Substitutions in a minibinder against the nickel metallochaperone HypA

Target, HypA from Anaerolineae (possibly a single domain): MQPIKARISQEINVAAVPTITVGTEFTVSLIKPVEGWSRCEGLPVYTVWNFEYELLERPRHQCTNSRCGAMFTLTEGDRCPVCTYPIKEVPRGNNNG

Starting binder, 63 residues: SPYIYAYLDKNGNAVAVDEDGNPLIIEVDKPDKISLVRSSNGEWLLIVERDGKKTYYRLPPLQ

Predicted structure:
Amino acid sequence: MQPIKARISQEINVAAVPTITVGTEFTVSLIKPVEGWSRCEGLPVYTVWNFEYELLERPRHQCTNSRCGAMFTLTEGDRCPVCTYPIKEVPRGNNNG
Amino acid sequence: SPYIYAYLDKNGNAVAVDEDGNPLIIEVDKPDKISLVRSSNGEWLLIVERDGKKTYYRLPPLQ
Repeated sequence: MQPIKARISQEINVAAVPTITVGTEFTVSLIKPVEGWSRCEGLPVYTVWNFEYELLERPRHQCTNSRCGAMFTLTEGDRCPVCTYPIKEVPRGNNNG
Repeated sequence: SPYIYAYLDKNGNAVAVDEDGNPLIIEVDKPDKISLVRSSNGEWLLIVERDGKKTYYRLPPLQ
């Protein structure tokens, strides 16, 4: 999976790690909208909640299983890495509206 | 529903179980041990230890 650029929009305070401040840039790889969290790299934690960040790049693919709905960017393959359902391409959106 | 315990399954995944018995599966690299703790802000952490190093997985927000 290809990393997707993101930026923290809400401060994260977890006692075991340094405070993660608004504006911190990092990457997500696997976005789980039903569960409300994402796998990430570049933070002192490996997971982040979906309302704590904003995407700077769009995910290219989404799982077609509505109970999963995972979003990611695959470089190869046609199946969801979470539930093995077929994937669909996410259309290029108009960022201004 | 708070999480009550976590364990490693036979595939090397961590499984966190809430008080209703619902599992949450977290893919982790076969650790030496895992721990489930509640942070001071009320969120749950899965702590994964391998070769003396700790990594932290924040579990999804509780409903």

The site centred on the target's Y46, T47 and W49, flanked by W37 and R39 and by a loop from I12 to V17. The binder ran its sixth strand along this surface and set its third against W37 and R39. All structures and binding changes here came from computation, and none was measured.

1. Y57F removed the hydroxyl from a sixth-strand tyrosine lying against the target's Y46. It was predicted to impair binding severely, and the mutant could not be placed reliably. The hydroxyl may have mattered, although no hydrogen bond to the target explained why.

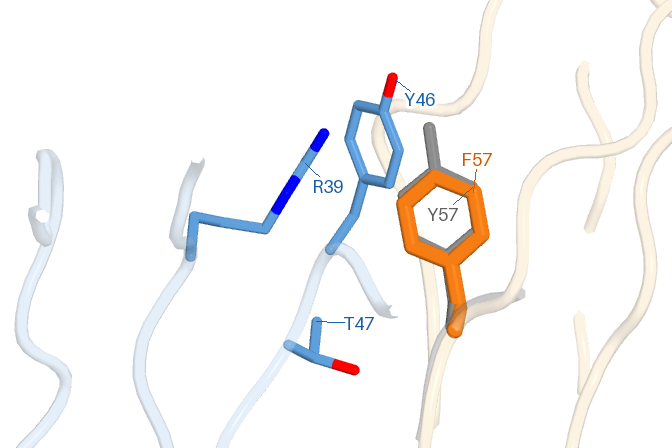
Y57F near target R39, Y46 and T47, with the old side chain gray, the new one orange and target residues blue. Each close-up shows one of several predicted models, with close polar atoms joined by dashes; some don't hold up in repeat predictions, and the text doesn't count them.

2. V37R/Y57F again changed the neighbour of target Y46, and also a fourth-strand valine with no consistent target contact. Predicted binding fell sharply, leaving the pose uncertain. Evidently the arginine could not compensate for Y57F.

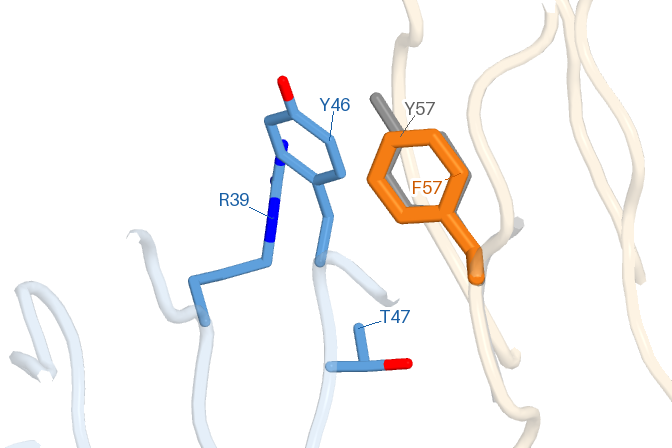
The Y57F substitution of this pair, with target R39, Y46 and T47.

3. E43V/L45K altered the fifth strand, where the glutamate rested on the target's W49 and the leucine on its V14. The pair was predicted to impair binding greatly, and no dependable complex emerged. A charge beside hydrophobic V14 was a plausible cause, but neither substitution was tested alone.

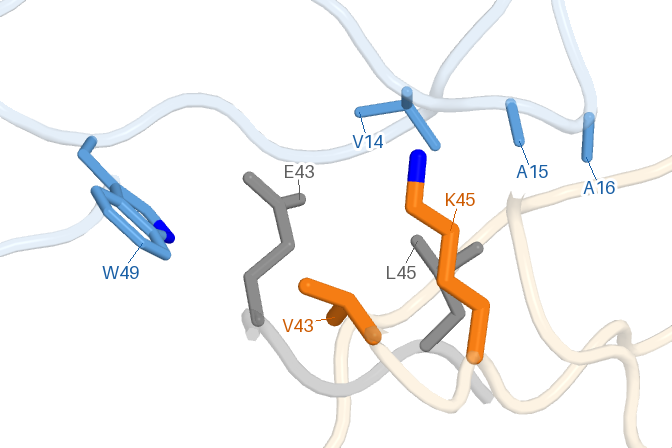
E43V/L45K laid onto the earlier pose, with target V14, A15, A16 and W49.

4. L24A/T55L shortened a third-strand leucine touching target W37 and replaced a sixth-strand threonine touching target Y46. This mutant was predicted to improve binding and became the baseline. Both contacts persisted, and the binder's I25 gained a backbone hydrogen bond to target K32. Alanine may have let the strand settle closer, while leucine offered Y46 more nonpolar surface, but their contributions could not be separated here.

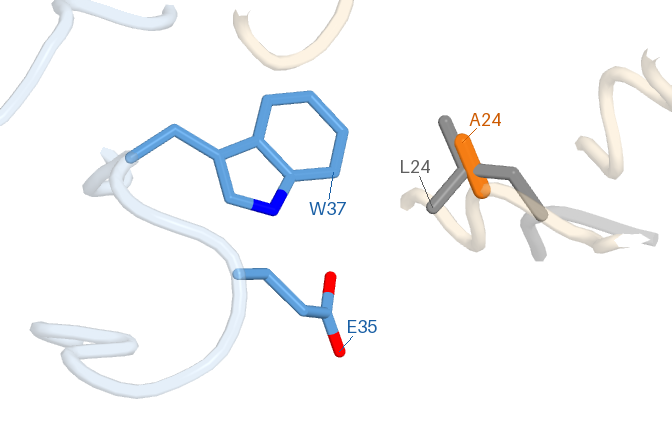
The L24A substitution, with target E35 and W37.

5. V37R, now by itself, put a long, charged side chain where valine had made no lasting target contact. Predicted binding was essentially unchanged, so the baseline stayed. The arginine reached the target's A16, and binder S39 hydrogen-bonded to the backbone of target A15, but these additions apparently brought no net benefit.

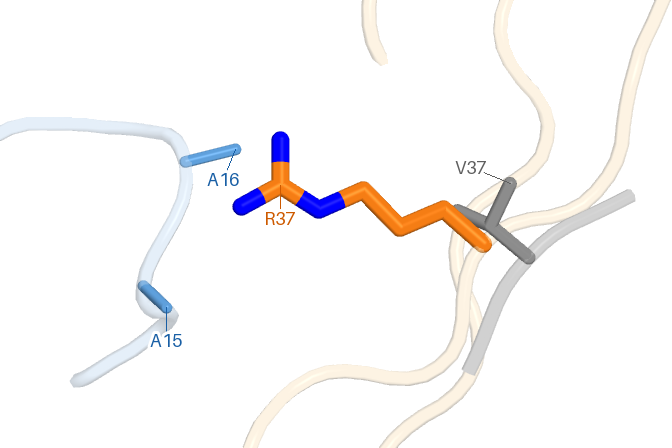
V37R beside target A15 and A16.

6. E43R/P60L reversed the charge next to the target's W49 and replaced a loop proline resting on its W37. A large impairment of binding was predicted, with no trustworthy pose. Either the charge reversal or the loss of proline's rigidity could have been responsible.

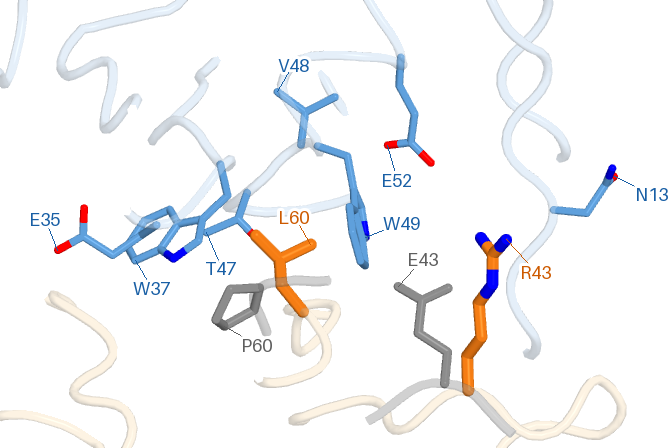
E43R/P60L among target N13, E35, W37, T47, V48, W49 and E52.

7. I25F put an aromatic ring on the third-strand residue whose backbone bonded to target K32. The substitution was predicted to impair binding. The hydrogen bond disappeared, and the phenylalanine only grazed the target's K32 and W37. Isoleucine, which favours strands, may have held the backbone in a better position.

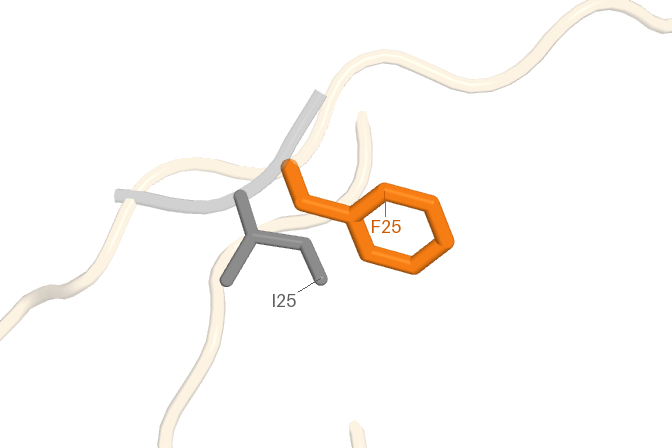
I25F, with no target residue near enough to draw.

8. P2S changed a loop proline at the binder's N-terminus that had no regular contact with the target. It was predicted to improve binding, and joined L24A/T55L in the baseline. The serine made no steady contact either, and binder P61 lost its contact with target F51, so the interface did not explain the gain.

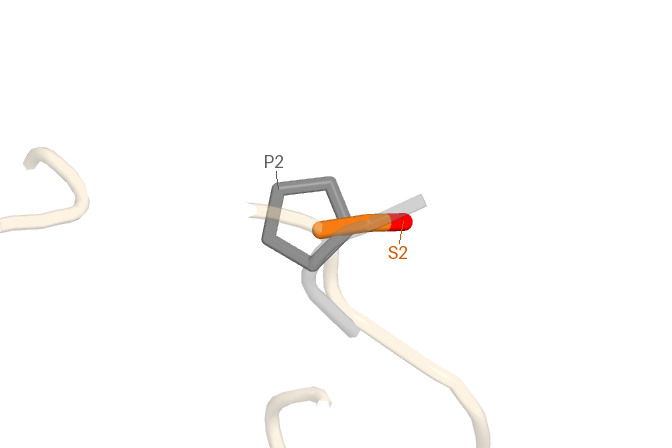
P2S, with no target residue close enough to show.

9. E27D/R58Y changed a third-strand glutamate whose backbone bonded to target R39, together with a central sixth-strand arginine. That arginine lay against the target's V14, V45 and W49, bonded through its backbone to T47 and formed a salt bridge with E52. The pair was predicted to impair binding heavily, and its placement was unreliable. Tyrosine could not supply the salt bridge, though the shorter aspartate might also have contributed.

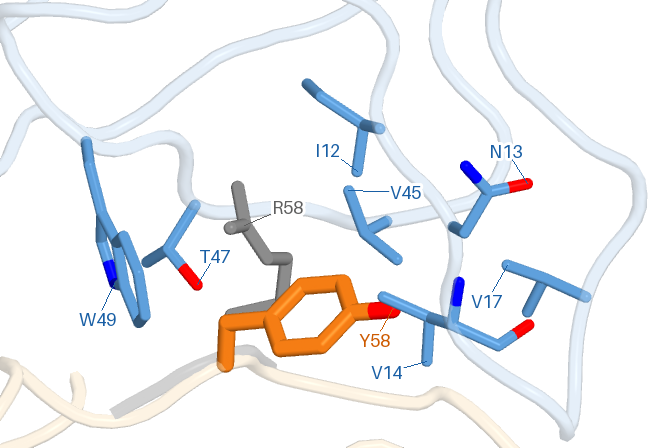
R58Y laid onto the earlier pose, with target I12, N13, V14, V17, V45, T47 and W49.

10. L36I moved the branch point of a fourth-strand side chain that had no stable target contact. Binding was predicted to be impaired. The isoleucine likewise stayed clear of the target, while binder R58 picked up a contact with target I12. The contacts gave no clear reason, and altered packing within the binder was one possibility.

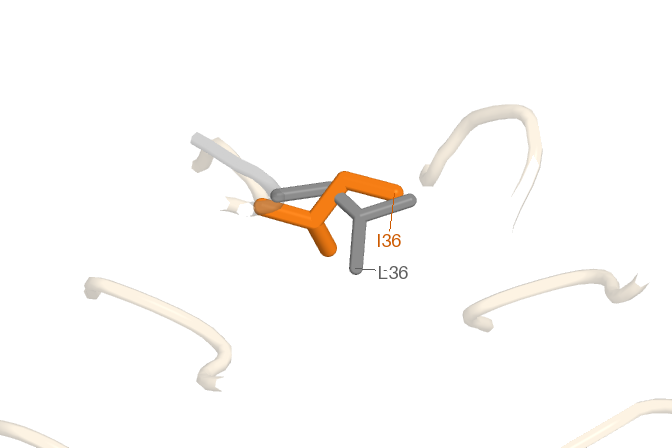
L36I, too far from the target for any of its residues to be drawn.

11. A24L restored the original leucine where alanine sat against target W37. This was predicted to impair binding drastically. The leucine only brushed W37, and binder I26 lost that tryptophan altogether. New contacts from binder S39 to target V14 and from binder Y56 to target V45 did not make up for it. The larger side chain probably pushed the third strand away, which argued that alanine had contributed to the gain in mutant 4.

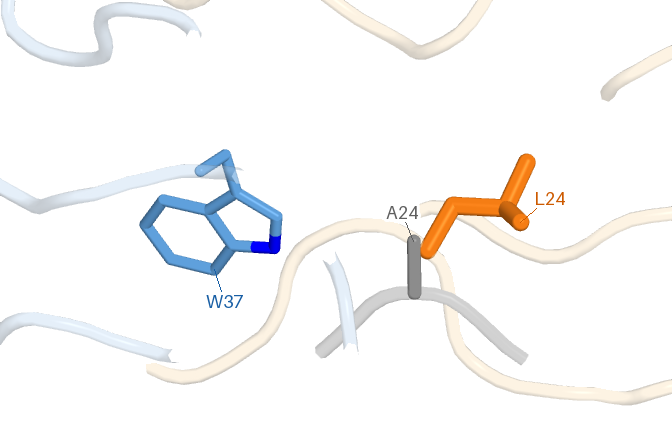
A24L next to target W37.

12. E27P placed proline at the position whose backbone bonded to target R39. The prediction was for impaired binding. The bond was lost and the proline made only a glancing contact with R39, although binder R58 gained one with target I12. Proline lacks an amide hydrogen and restricts the backbone, and either property could have disrupted the bond.

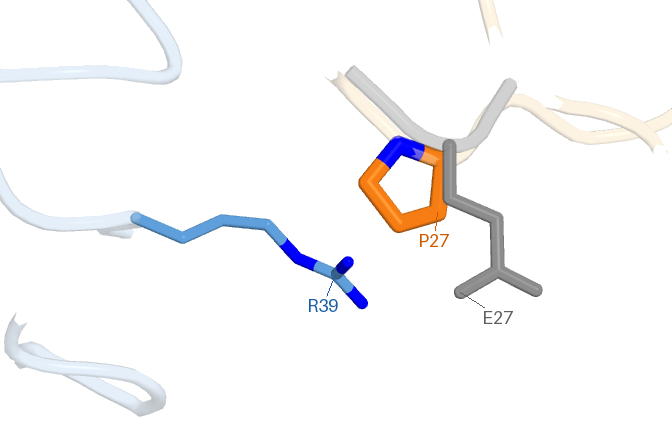
E27P beside target R39.

13. R58L/L59V replaced the arginine that paired with target E52 and the following loop leucine, whose backbone bonded to target W49. A severe impairment of binding was predicted, and the complex was poorly defined. Loss of the charge was the obvious suspect, but a beta-branched valine might also have shifted the backbone.

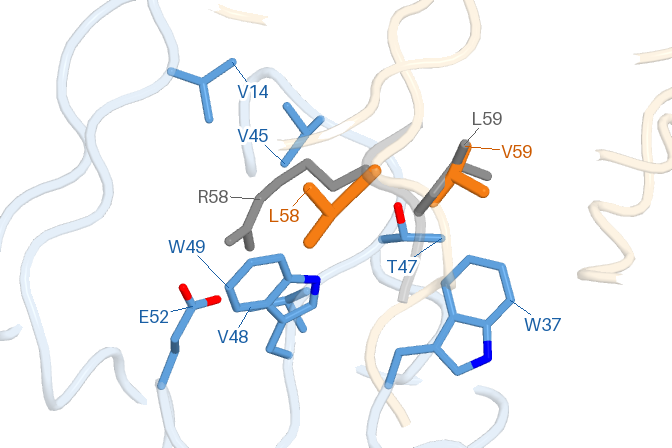
R58L/L59V laid onto the earlier pose, with target V14, W37, V45, T47, V48, W49 and E52.

14. E27R/L55K introduced positive charges at the residue bonded to the target's R39 and the one lying against its Y46. Together they were predicted to impair binding greatly, and no convincing pose was found. Repulsion from R39 and a poorer nonpolar match with Y46 were both possible, but could not be told apart.

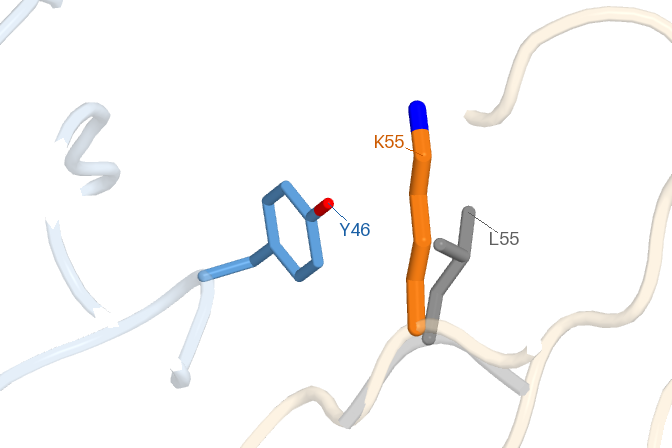
The L55K substitution, with target Y46.

15. R58L alone exchanged the arginine spanning target V14, V45, W49 and E52 for a shorter, uncharged residue. It was predicted to impair binding severely, again without a reliable pose. This substitution was therefore enough to account for mutant 13. Since neither leucine nor tyrosine appeared in a viable mutant, the site probably needed both arginine's long aliphatic stem and its charged tip.

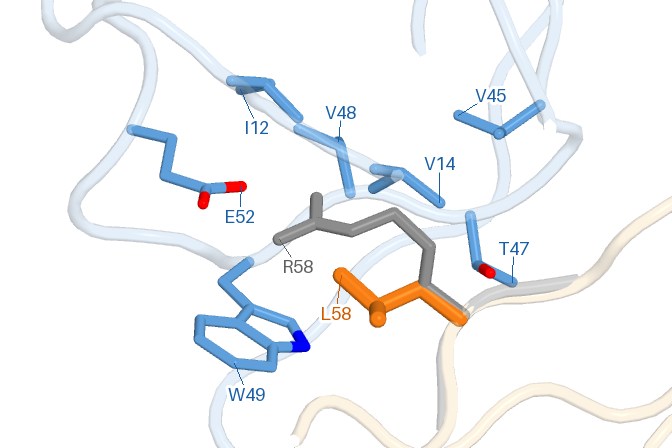
R58L laid onto the earlier pose, with target I12, V14, V45, T47, V48, W49 and E52.

16. L59V/P60Y changed the loop leucine bonded to the backbone-facing edge of the site at target W49 and the proline resting on target W37. Predicted binding dropped steeply, and the binder's position was left unresolved. As in mutant 6, losing the proline may have loosened this loop, although neither residue was ever changed alone.

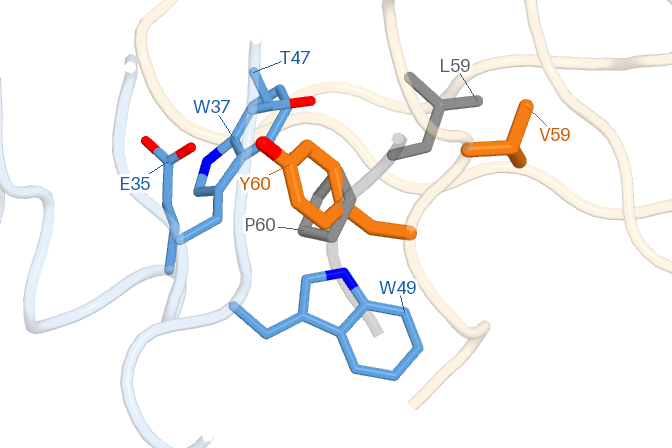
L59V/P60Y laid onto the earlier pose, with target E35, W37, T47 and W49.

The best design was mutant 8, carrying P2S/L24A/T55L. It had a confidently modelled interface and was predicted to bind far better than the starting binder.

Final sequence: SSYIYAYLDKNGNAVAVDEDGNPAIIEVDKPDKISLVRSSNGEWLLIVERDGKKLYYRLPPLQ

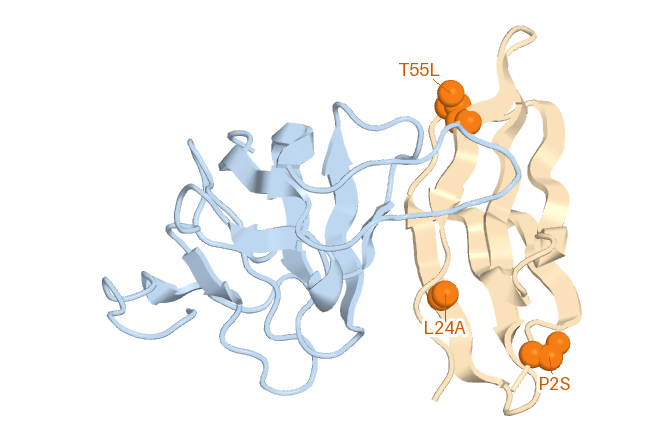
The final complex, with the target pale blue, the binder pale orange and the side chains that differ from the start as orange spheres.

The predictions favoured a binder anchored by backbone hydrogen bonds from its Y56, R58 and L59 to the target's Y46, T47 and W49. The clearest side-chain preferences were arginine at binder position 58, crossing a hydrophobic patch to reach target E52, and tyrosine rather than phenylalanine at 57. Target W37 was best matched by a small residue at binder position 24, with I26 alongside. Isoleucine at 25 and glutamate at 27 suited the backbone bonds to target K32 and R39, and serine at 2 helped for reasons the contacts did not reveal.

Evidence from paired substitutions was less certain, but favoured leucines at 45 and 55 against the target's V14 and Y46, along with the binder's original E43, L59 and P60. The predictions argued against bulk at 24, an aromatic ring at 25, proline at 27, isoleucine at 36 and loss of the arginine at 58, and suggested caution with new positive charges at 27, 43, 45 and 55.